Client: What is the target, and how does the starting design sit on it?

Consultant: The target is an RNA-binding protein from Helicobacter, possibly a single domain of it, and the binder is a nanobody, numbered sequentially along its chain.

Target sequence: MQSIYVGNLCLSASWQQVMDLFAQYGDVISIRIIKNRQKCYAFIEMEQHNAEYAIQSLNEFMFLGRTLRVGLAKKEKE

Starting design: QVQLQESGGGLEQAGDSLRLSCAASGLTVSDNHGGWFRQAPGKEREFVAYISWDGSDIYYTNSVKGRFTISRDNAKNTVYLQMNSLKPEDTAVYYCARWILRVDGDTEFGIFYWGQGTQVTVSS

Co-folded model of the target and the binder:
Amino acid sequence: MQSIYVGNLCLSASWQQVMDLFAQYGDVISIRIIKNRQKCYAFIEMEQHNAEYAIQSLNEFMFLGRTLRVGLAKKEKE
Amino acid sequence: QVQLQESGGGLEQAGDSLRLSCAASGLTVSDNHGGWFRQAPGKEREFVAYISWDGSDIYYTNSVKGRFTISRDNAKNTVYLQMNSLKPEDTAVYYCARWILRVDGDTEFGIFYWGQGTQVTVSS
């Protein structure tokens, strides 16, 4: 099980849009979307192999007018 | 423990119909949403259909609109996909998903459950 960090999400990004995007790469186990007045980001749990595939496919992907930053989540996010 | 069981897959001819079922056990939260995804050989999994927990909100991917209908029977904790006018390009493993959404402060999160998949094969 691997946690994925998703940065630079559009403030208008919906739960459904994020779920549909990542489910392309395998079972999404959980999604957390954090949204404040200035930024939107997410953490997504997937099996290790699927997570690596998602990161490779979606890092720097244009989504809702913004270039995503997708990578392995840092330990402080525990 | 939550388990999803898909059933109803099989081999069909183009133009035929098939009904998939997704029965949940151990999923006691009533406001669970439902959906179907599919994965054709050599392709990424794709969204097919969504139904909200109360059935009030339904959405389909464009390639199945007018042919597929998602529904649910909450007394049976079951979500269905009626597939009419089947085409060879509908051939895929079909996965059921159910999920629960919650808000905690500035965080929205969801927990997902997935079935093992059921094969649908459509020959011309």

All structures and outcomes here are predictions, and real binding may differ.

The binder's CDR3 loop runs along a target strand, with backbone hydrogen bonds from Asp106, Glu108, Gly110 and Phe112 to the target's Lys35, Ile33, Ile31 and Ile29, respectively. Framework residues Phe37, Phe47 and Trp114 cover a neighboring target helix around Met19, Asp20 and Ala23. Binder Glu44 hydrogen-bonds to target Tyr53, and binder Arg45 forms a salt bridge with target Asp27. Each candidate is compared with its parent, the best design so far.

Client: What does Phe112→Tyr in CDR3 do?

Consultant: It is predicted to be very damaging. Phe112 lies between helix and strand, against the target's Trp15, Met19 and Val28 through Ile31. Tyrosine keeps the backbone bond and most neighbors but loses target Ser30, while target Met19 trades binder Trp99 for Trp114. The added hydroxyl probably fits poorly in this largely nonpolar site.

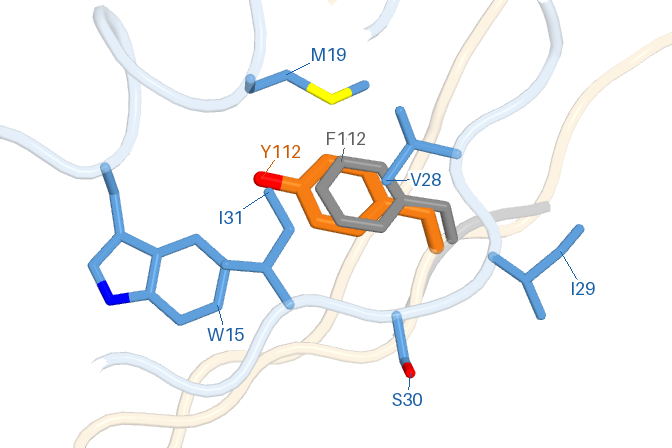
Phe112→Tyr, with the old side chain gray, the new one orange and target residues, including Trp15, Met19 and Ile31, blue. These views use one predicted model apiece and draw its polar contacts as dashes; only those that persist from model to model count as bonds in the text.

Client: And His33→Tyr in CDR1?

Consultant: It is predicted to be tolerated, scoring about level with the parent. Neither residue touches the target consistently. Elsewhere, binder Arg45 gains hydrogen bonds to the backbone of target Ala23 and Gly26, and binder Tyr50 meets target Gln16, without net benefit. The replacement is not kept.

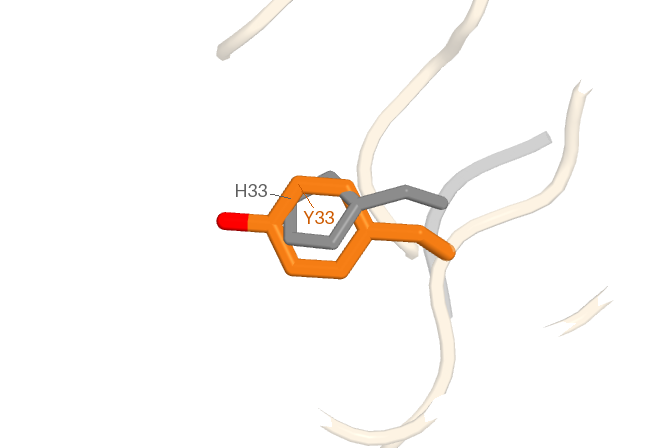
His33→Tyr, with no target residue near enough to draw.

Client: What about Asp106→Glu with Ile111→Leu, both in CDR3?

Consultant: Predicted affinity is essentially unchanged. Glutamate preserves the negative charge and the backbone bond to target Lys35, though it leans on target Asn36 instead of Lys35. Position 111 only grazes the target's Ile29 and Ser30 either way. The parent stays.

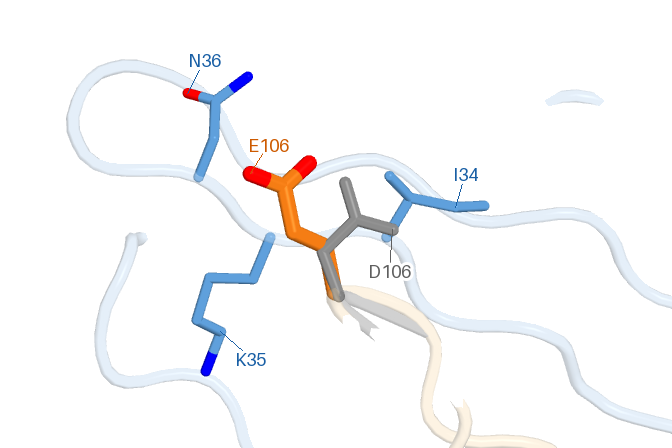
Asp106→Glu beside target Ile34, Lys35 and Asn36.

Client: How does Phe112→Trp fare?

Consultant: It scores far below the parent. No reliable binding arrangement emerges, so its contacts are unknown. The double ring may be too large for the space phenylalanine fills between the target's Met19 and Ile31.

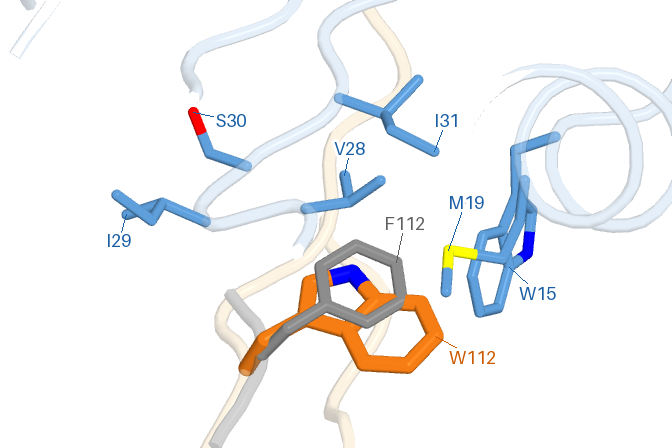
Phe112→Trp among target Trp15, Met19 and Val28 through Ile31.

Client: What happens with Arg102→Glu and Gly110→Leu in CDR3?

Consultant: The pair is expected to enhance affinity and becomes the parent. Glycine offered only a backbone bond to target Ile31. Leucine keeps it and adds nonpolar contact with the target's Trp15 and Ile31, although binder Phe112 loses touch with Trp15. Position 102 has no stable contact before or after. Covering that hydrophobic patch is a plausible explanation, but the charge reversal may also contribute.

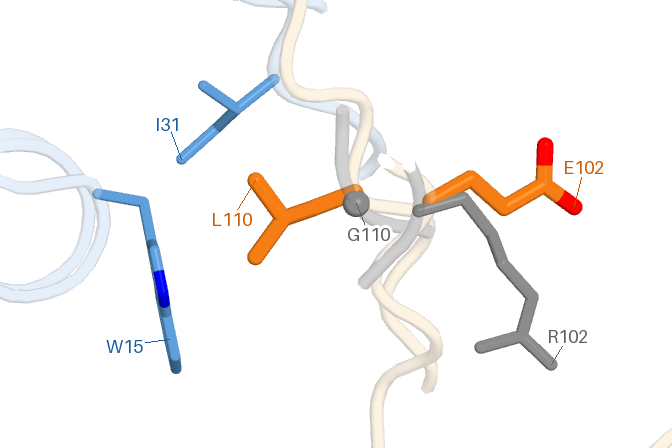
Gly110→Leu and Arg102→Glu, with target Trp15 and Ile31.

Client: What about Asp106→Ser with Phe112→Tyr?

Consultant: The calculation strongly disfavors them. The parent has backbone bonds from these positions to target Lys35 and Ile29, whereas the candidate cannot be placed with confidence. Tyrosine was already costly alone, so this says little about serine.

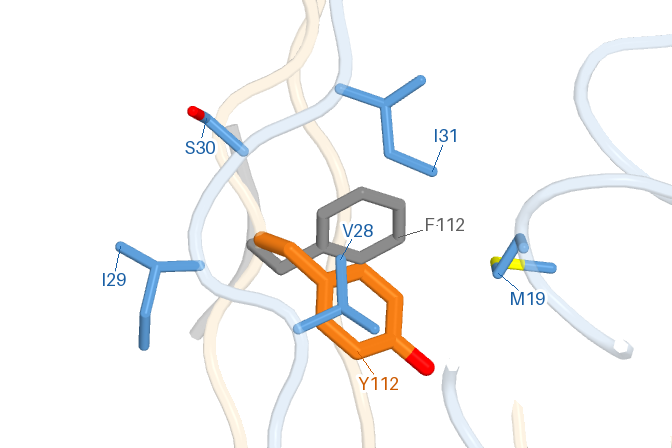
Phe112→Tyr overlaid on the parent's pose, near target Met19, Val28 and Ile31.

Client: And Phe112→Tyr alone, now that Leu110 is present?

Consultant: Predicted affinity is again much lower. Phenylalanine rests against the target's Met19, Val28, Ile29 and Ile31, while the tyrosine version has no dependable pose. The new neighbor does not appear to make the hydroxyl welcome.

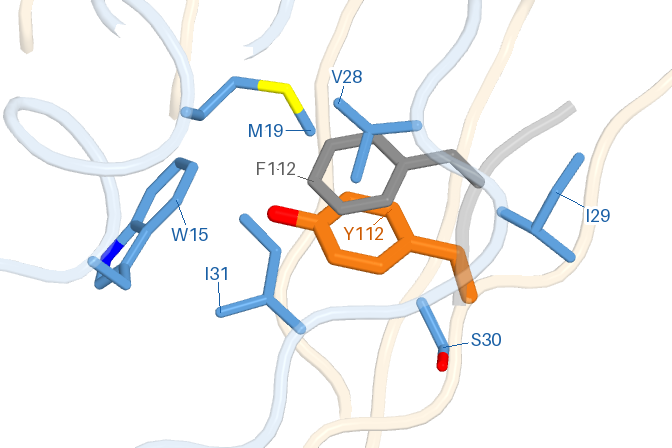
Phe112→Tyr with target Trp15, Met19, Ile29 and Ile31.

Client: What does Thr107→Val in CDR3 do?

Consultant: It is expected to reduce affinity sharply. Both residues lie against target Arg32, so the contacts do not explain the drop. Valine has nearly the same shape but a methyl in place of the hydroxyl, which suggests that polarity matters here.

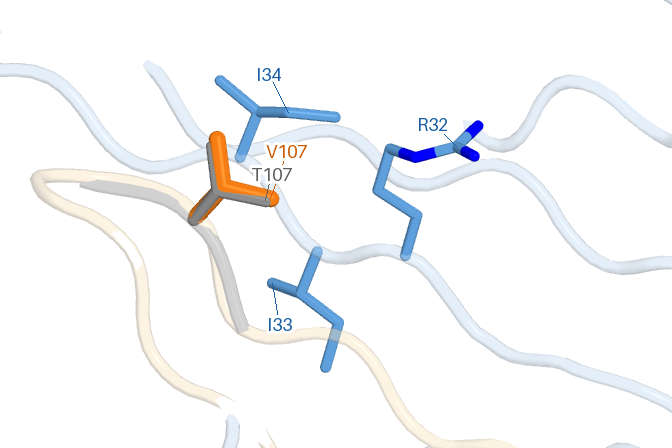
Thr107→Val beside target Arg32, Ile33 and Ile34.

Client: And Thr107→Ile?

Consultant: This scores far below the parent too. Where threonine meets target Arg32, isoleucine leaves the binder's placement uncertain. Like valine, it lacks the hydroxyl, which might support the loop or suit the charged neighbor.

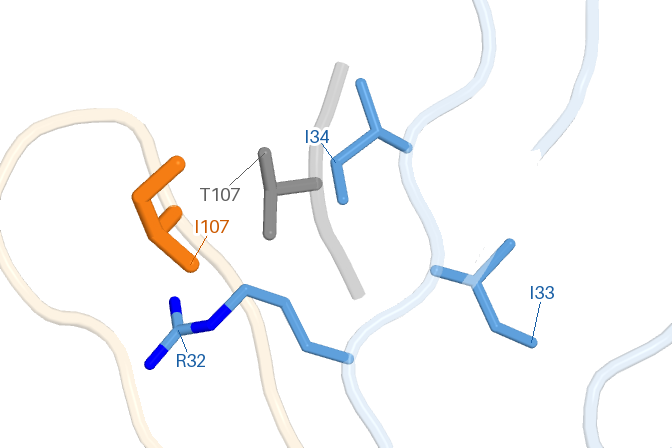
Thr107→Ile superimposed on the parent's pose, beside target Arg32, Ile33 and Ile34.

Client: Suppose Thr107→Ile comes with Trp99→Leu, also in CDR3?

Consultant: The combination is predicted to be severely damaging, with no trustworthy pose. In the parent, Trp99 covers the target's Trp15 and Met19, and leucine would offer less surface. Isoleucine alone already does great harm, however, so leucine's share is unknown.

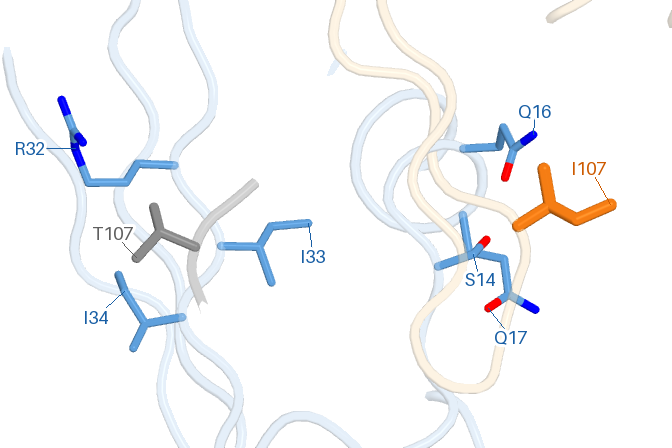
Thr107→Ile laid onto the parent's pose, with target residues including Arg32, Ile33 and Ile34.

Client: What about Glu108→Trp and Leu110→Trp?

Consultant: They are heavily disfavored by the calculation. The original residues bond to the backbone of target Ile33 and Ile31, but the candidate has no convincing arrangement. Two bulky rings may crowd the strand pairing, though either could be responsible.

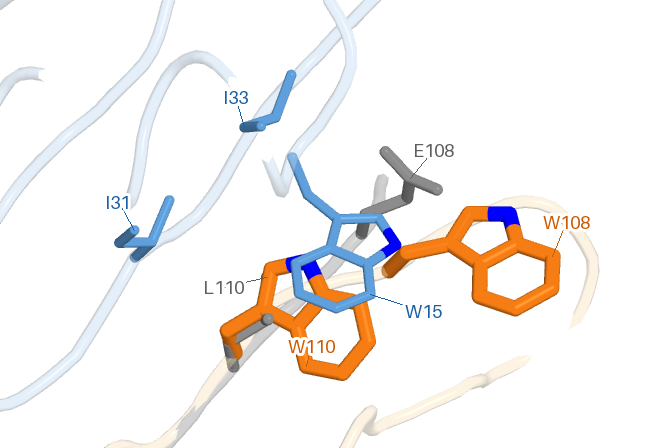
Glu108→Trp and Leu110→Trp overlaid on the parent's pose, near target Trp15, Ile31 and Ile33.

Client: How do Asp106→Phe and Leu110→Ile fare?

Consultant: Predicted affinity is far lower. Phenylalanine retains the contacts with target Lys35, and isoleucine those with target Trp15 and Ile31, while binder Trp114 loses target Ala23. That small difference hardly explains the outcome. Removing a negative charge near lysine could matter, as could isoleucine's branching close to the backbone.

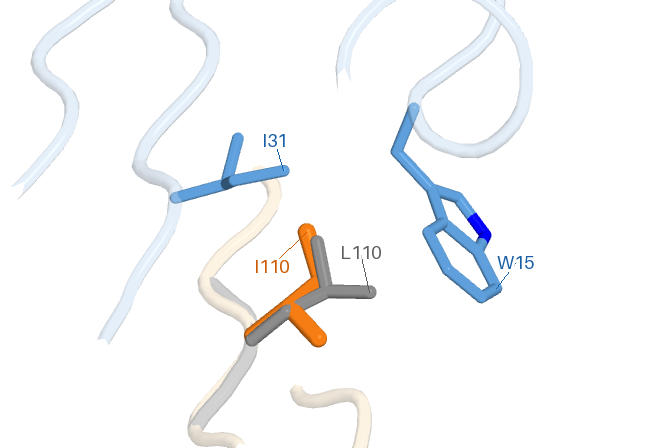
Leu110→Ile against target Trp15 and Ile31.

Client: And Phe109→Pro in CDR3?

Consultant: It is expected to reduce affinity greatly. Phenylalanine lies over the target's Ser30 and Arg32, and with proline the complex is no longer confidently modelled. Proline removes the aromatic ring and restricts the backbone, probably disturbing the paired strand.

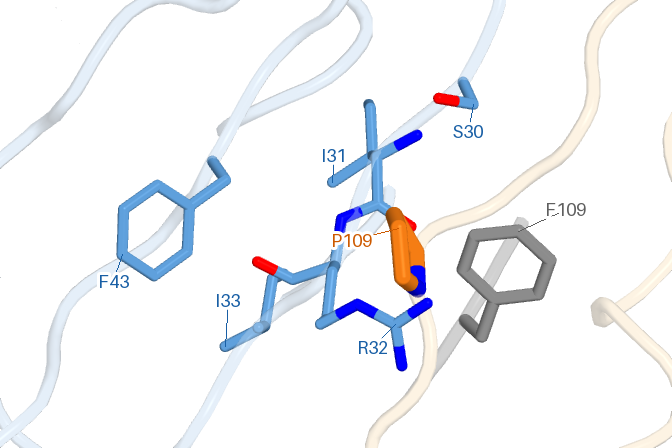
Phe109→Pro placed on the parent's pose, near target Ser30, Arg32 and Phe43.

Client: What do Val29→Ser and Asp31→Asn in CDR1 do?

Consultant: Together they are predicted to be advantageous, and both are carried forward. Neither position holds a lasting target contact before or after, so the interface offers no direct explanation. Losing a nonpolar side chain and a negative charge may affect the loop's shape or the binder's electrostatics.

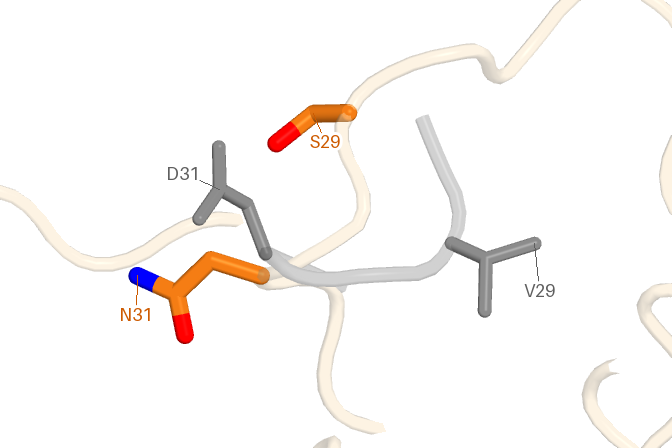
Val29→Ser and Asp31→Asn, with the old binder laid onto the new pose and no target residue close enough to show.

Client: What about Phe109→Tyr with Leu110→Met?

Consultant: This candidate scores far below the parent. Tyrosine stays on target Arg32 but loses Ser30, while methionine keeps leucine's contacts with target Trp15 and Ile31. Binder Arg45 also loses its backbone bond to target Gln24. The binder may sit differently, but neither replacement can be singled out.

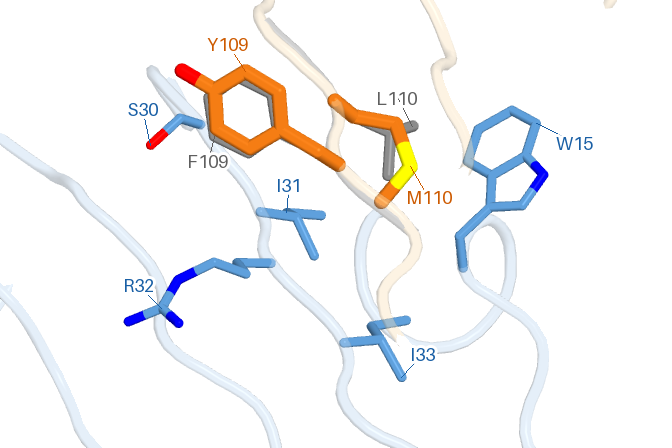
Phe109→Tyr and Leu110→Met, with target Trp15 and Ser30 through Ile33.

Client: And Tyr50→Phe in CDR2?

Consultant: It is predicted to be highly damaging. In the parent, Tyr50 touches target Trp15, while the phenylalanine version has no reliable placement. Only a hydroxyl is removed, so that group likely matters, perhaps through a polar interaction near target Gln16.

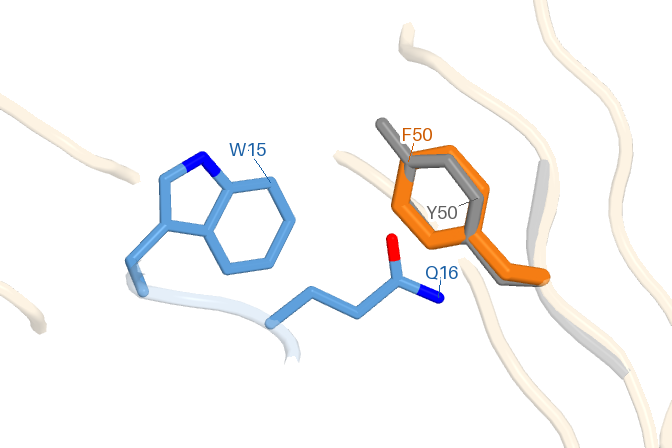
Tyr50→Phe superimposed on the parent's pose, beside target Trp15 and Gln16.

Client: How does Asp106→Trp do?

Consultant: Predicted affinity is lower. Tryptophan keeps the backbone bond and contact with target Lys35 and also reaches target Asn36. The extra surface apparently does not compensate for losing an acidic group near lysine, a reading consistent with glutamate being tolerated earlier.

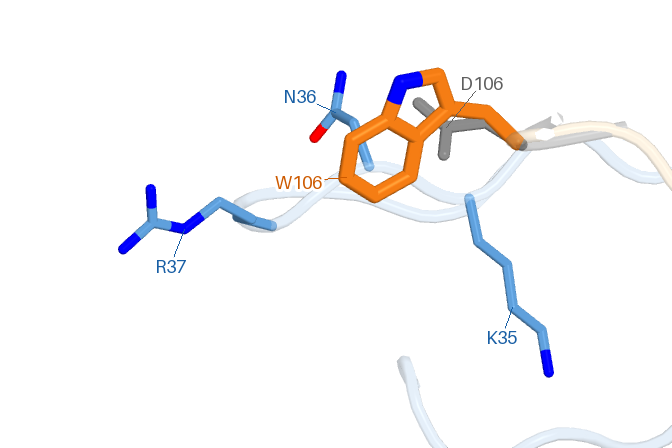
Asp106→Trp beside target Lys35, Asn36 and Arg37.

Client: What does His33→Tyr do on this parent?

Consultant: Here it is favored by the calculation and is kept. Histidine has no consistent contact, but tyrosine reaches target Trp15, and binder Tyr59 gains contact with target Gln16. The same replacement was neutral in the starting design, so the intervening changes may help position its ring.

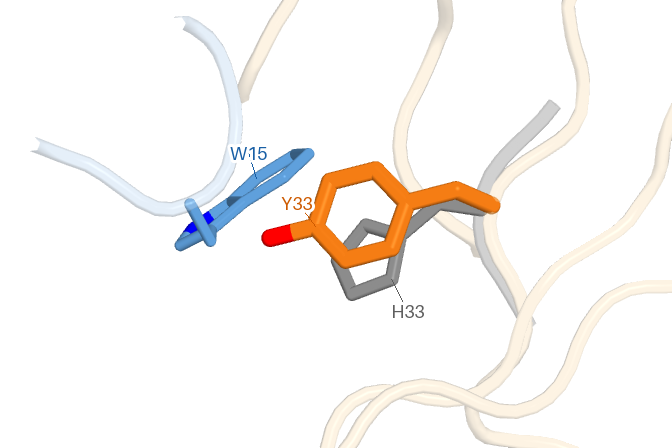
His33→Tyr next to target Trp15.

Client: Which design is best overall?

Consultant: That candidate, which carries Val29→Ser, Asp31→Asn, His33→Tyr, Arg102→Glu and Gly110→Leu. It scores far above the starting design, with a confidently predicted interface.

Final design: QVQLQESGGGLEQAGDSLRLSCAASGLTSSNNYGGWFRQAPGKEREFVAYISWDGSDIYYTNSVKGRFTISRDNAKNTVYLQMNSLKPEDTAVYYCARWILEVDGDTEFLIFYWGQGTQVTVSS

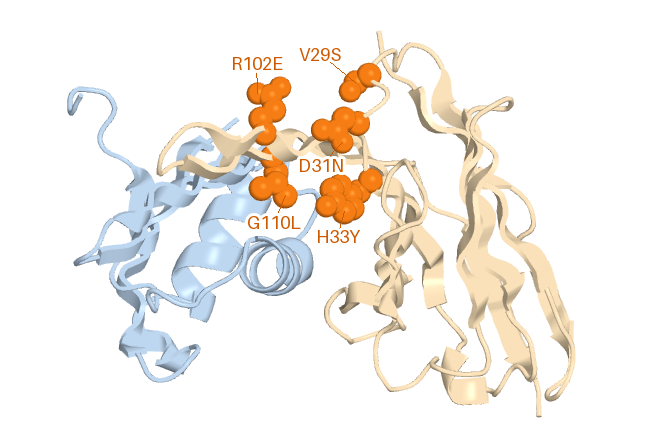
The whole final complex, with the target pale blue, the binder pale orange and side chains that differ from the start as orange spheres.

Client: So what does this target want from a binder?

Consultant: The predictions favor a CDR3 whose backbone pairs with the target strand from Ile29 to Lys35, beside nonpolar cover for the target's Trp15, Met19 and Ile31. On the binder, that means phenylalanine at 112, threonine at 107, and preferably phenylalanine at 109 and an acidic residue at 106. Leu110 and Tyr33 join Trp99 and Leu101 around target Trp15, while Tyr50 hydrogen-bonds to target Gln16 in the final model. The framework's Phe37, Glu44, Arg45, Phe47 and Trp114 supply further contacts, though no candidate varies them.

The predictions argue against tyrosine or tryptophan at 112, nonpolar replacements at 107, proline at 109, tryptophan at 106 and removing the hydroxyl at 50. Tryptophan, isoleucine and methionine at 110 are disfavored too, although each appears only alongside another replacement.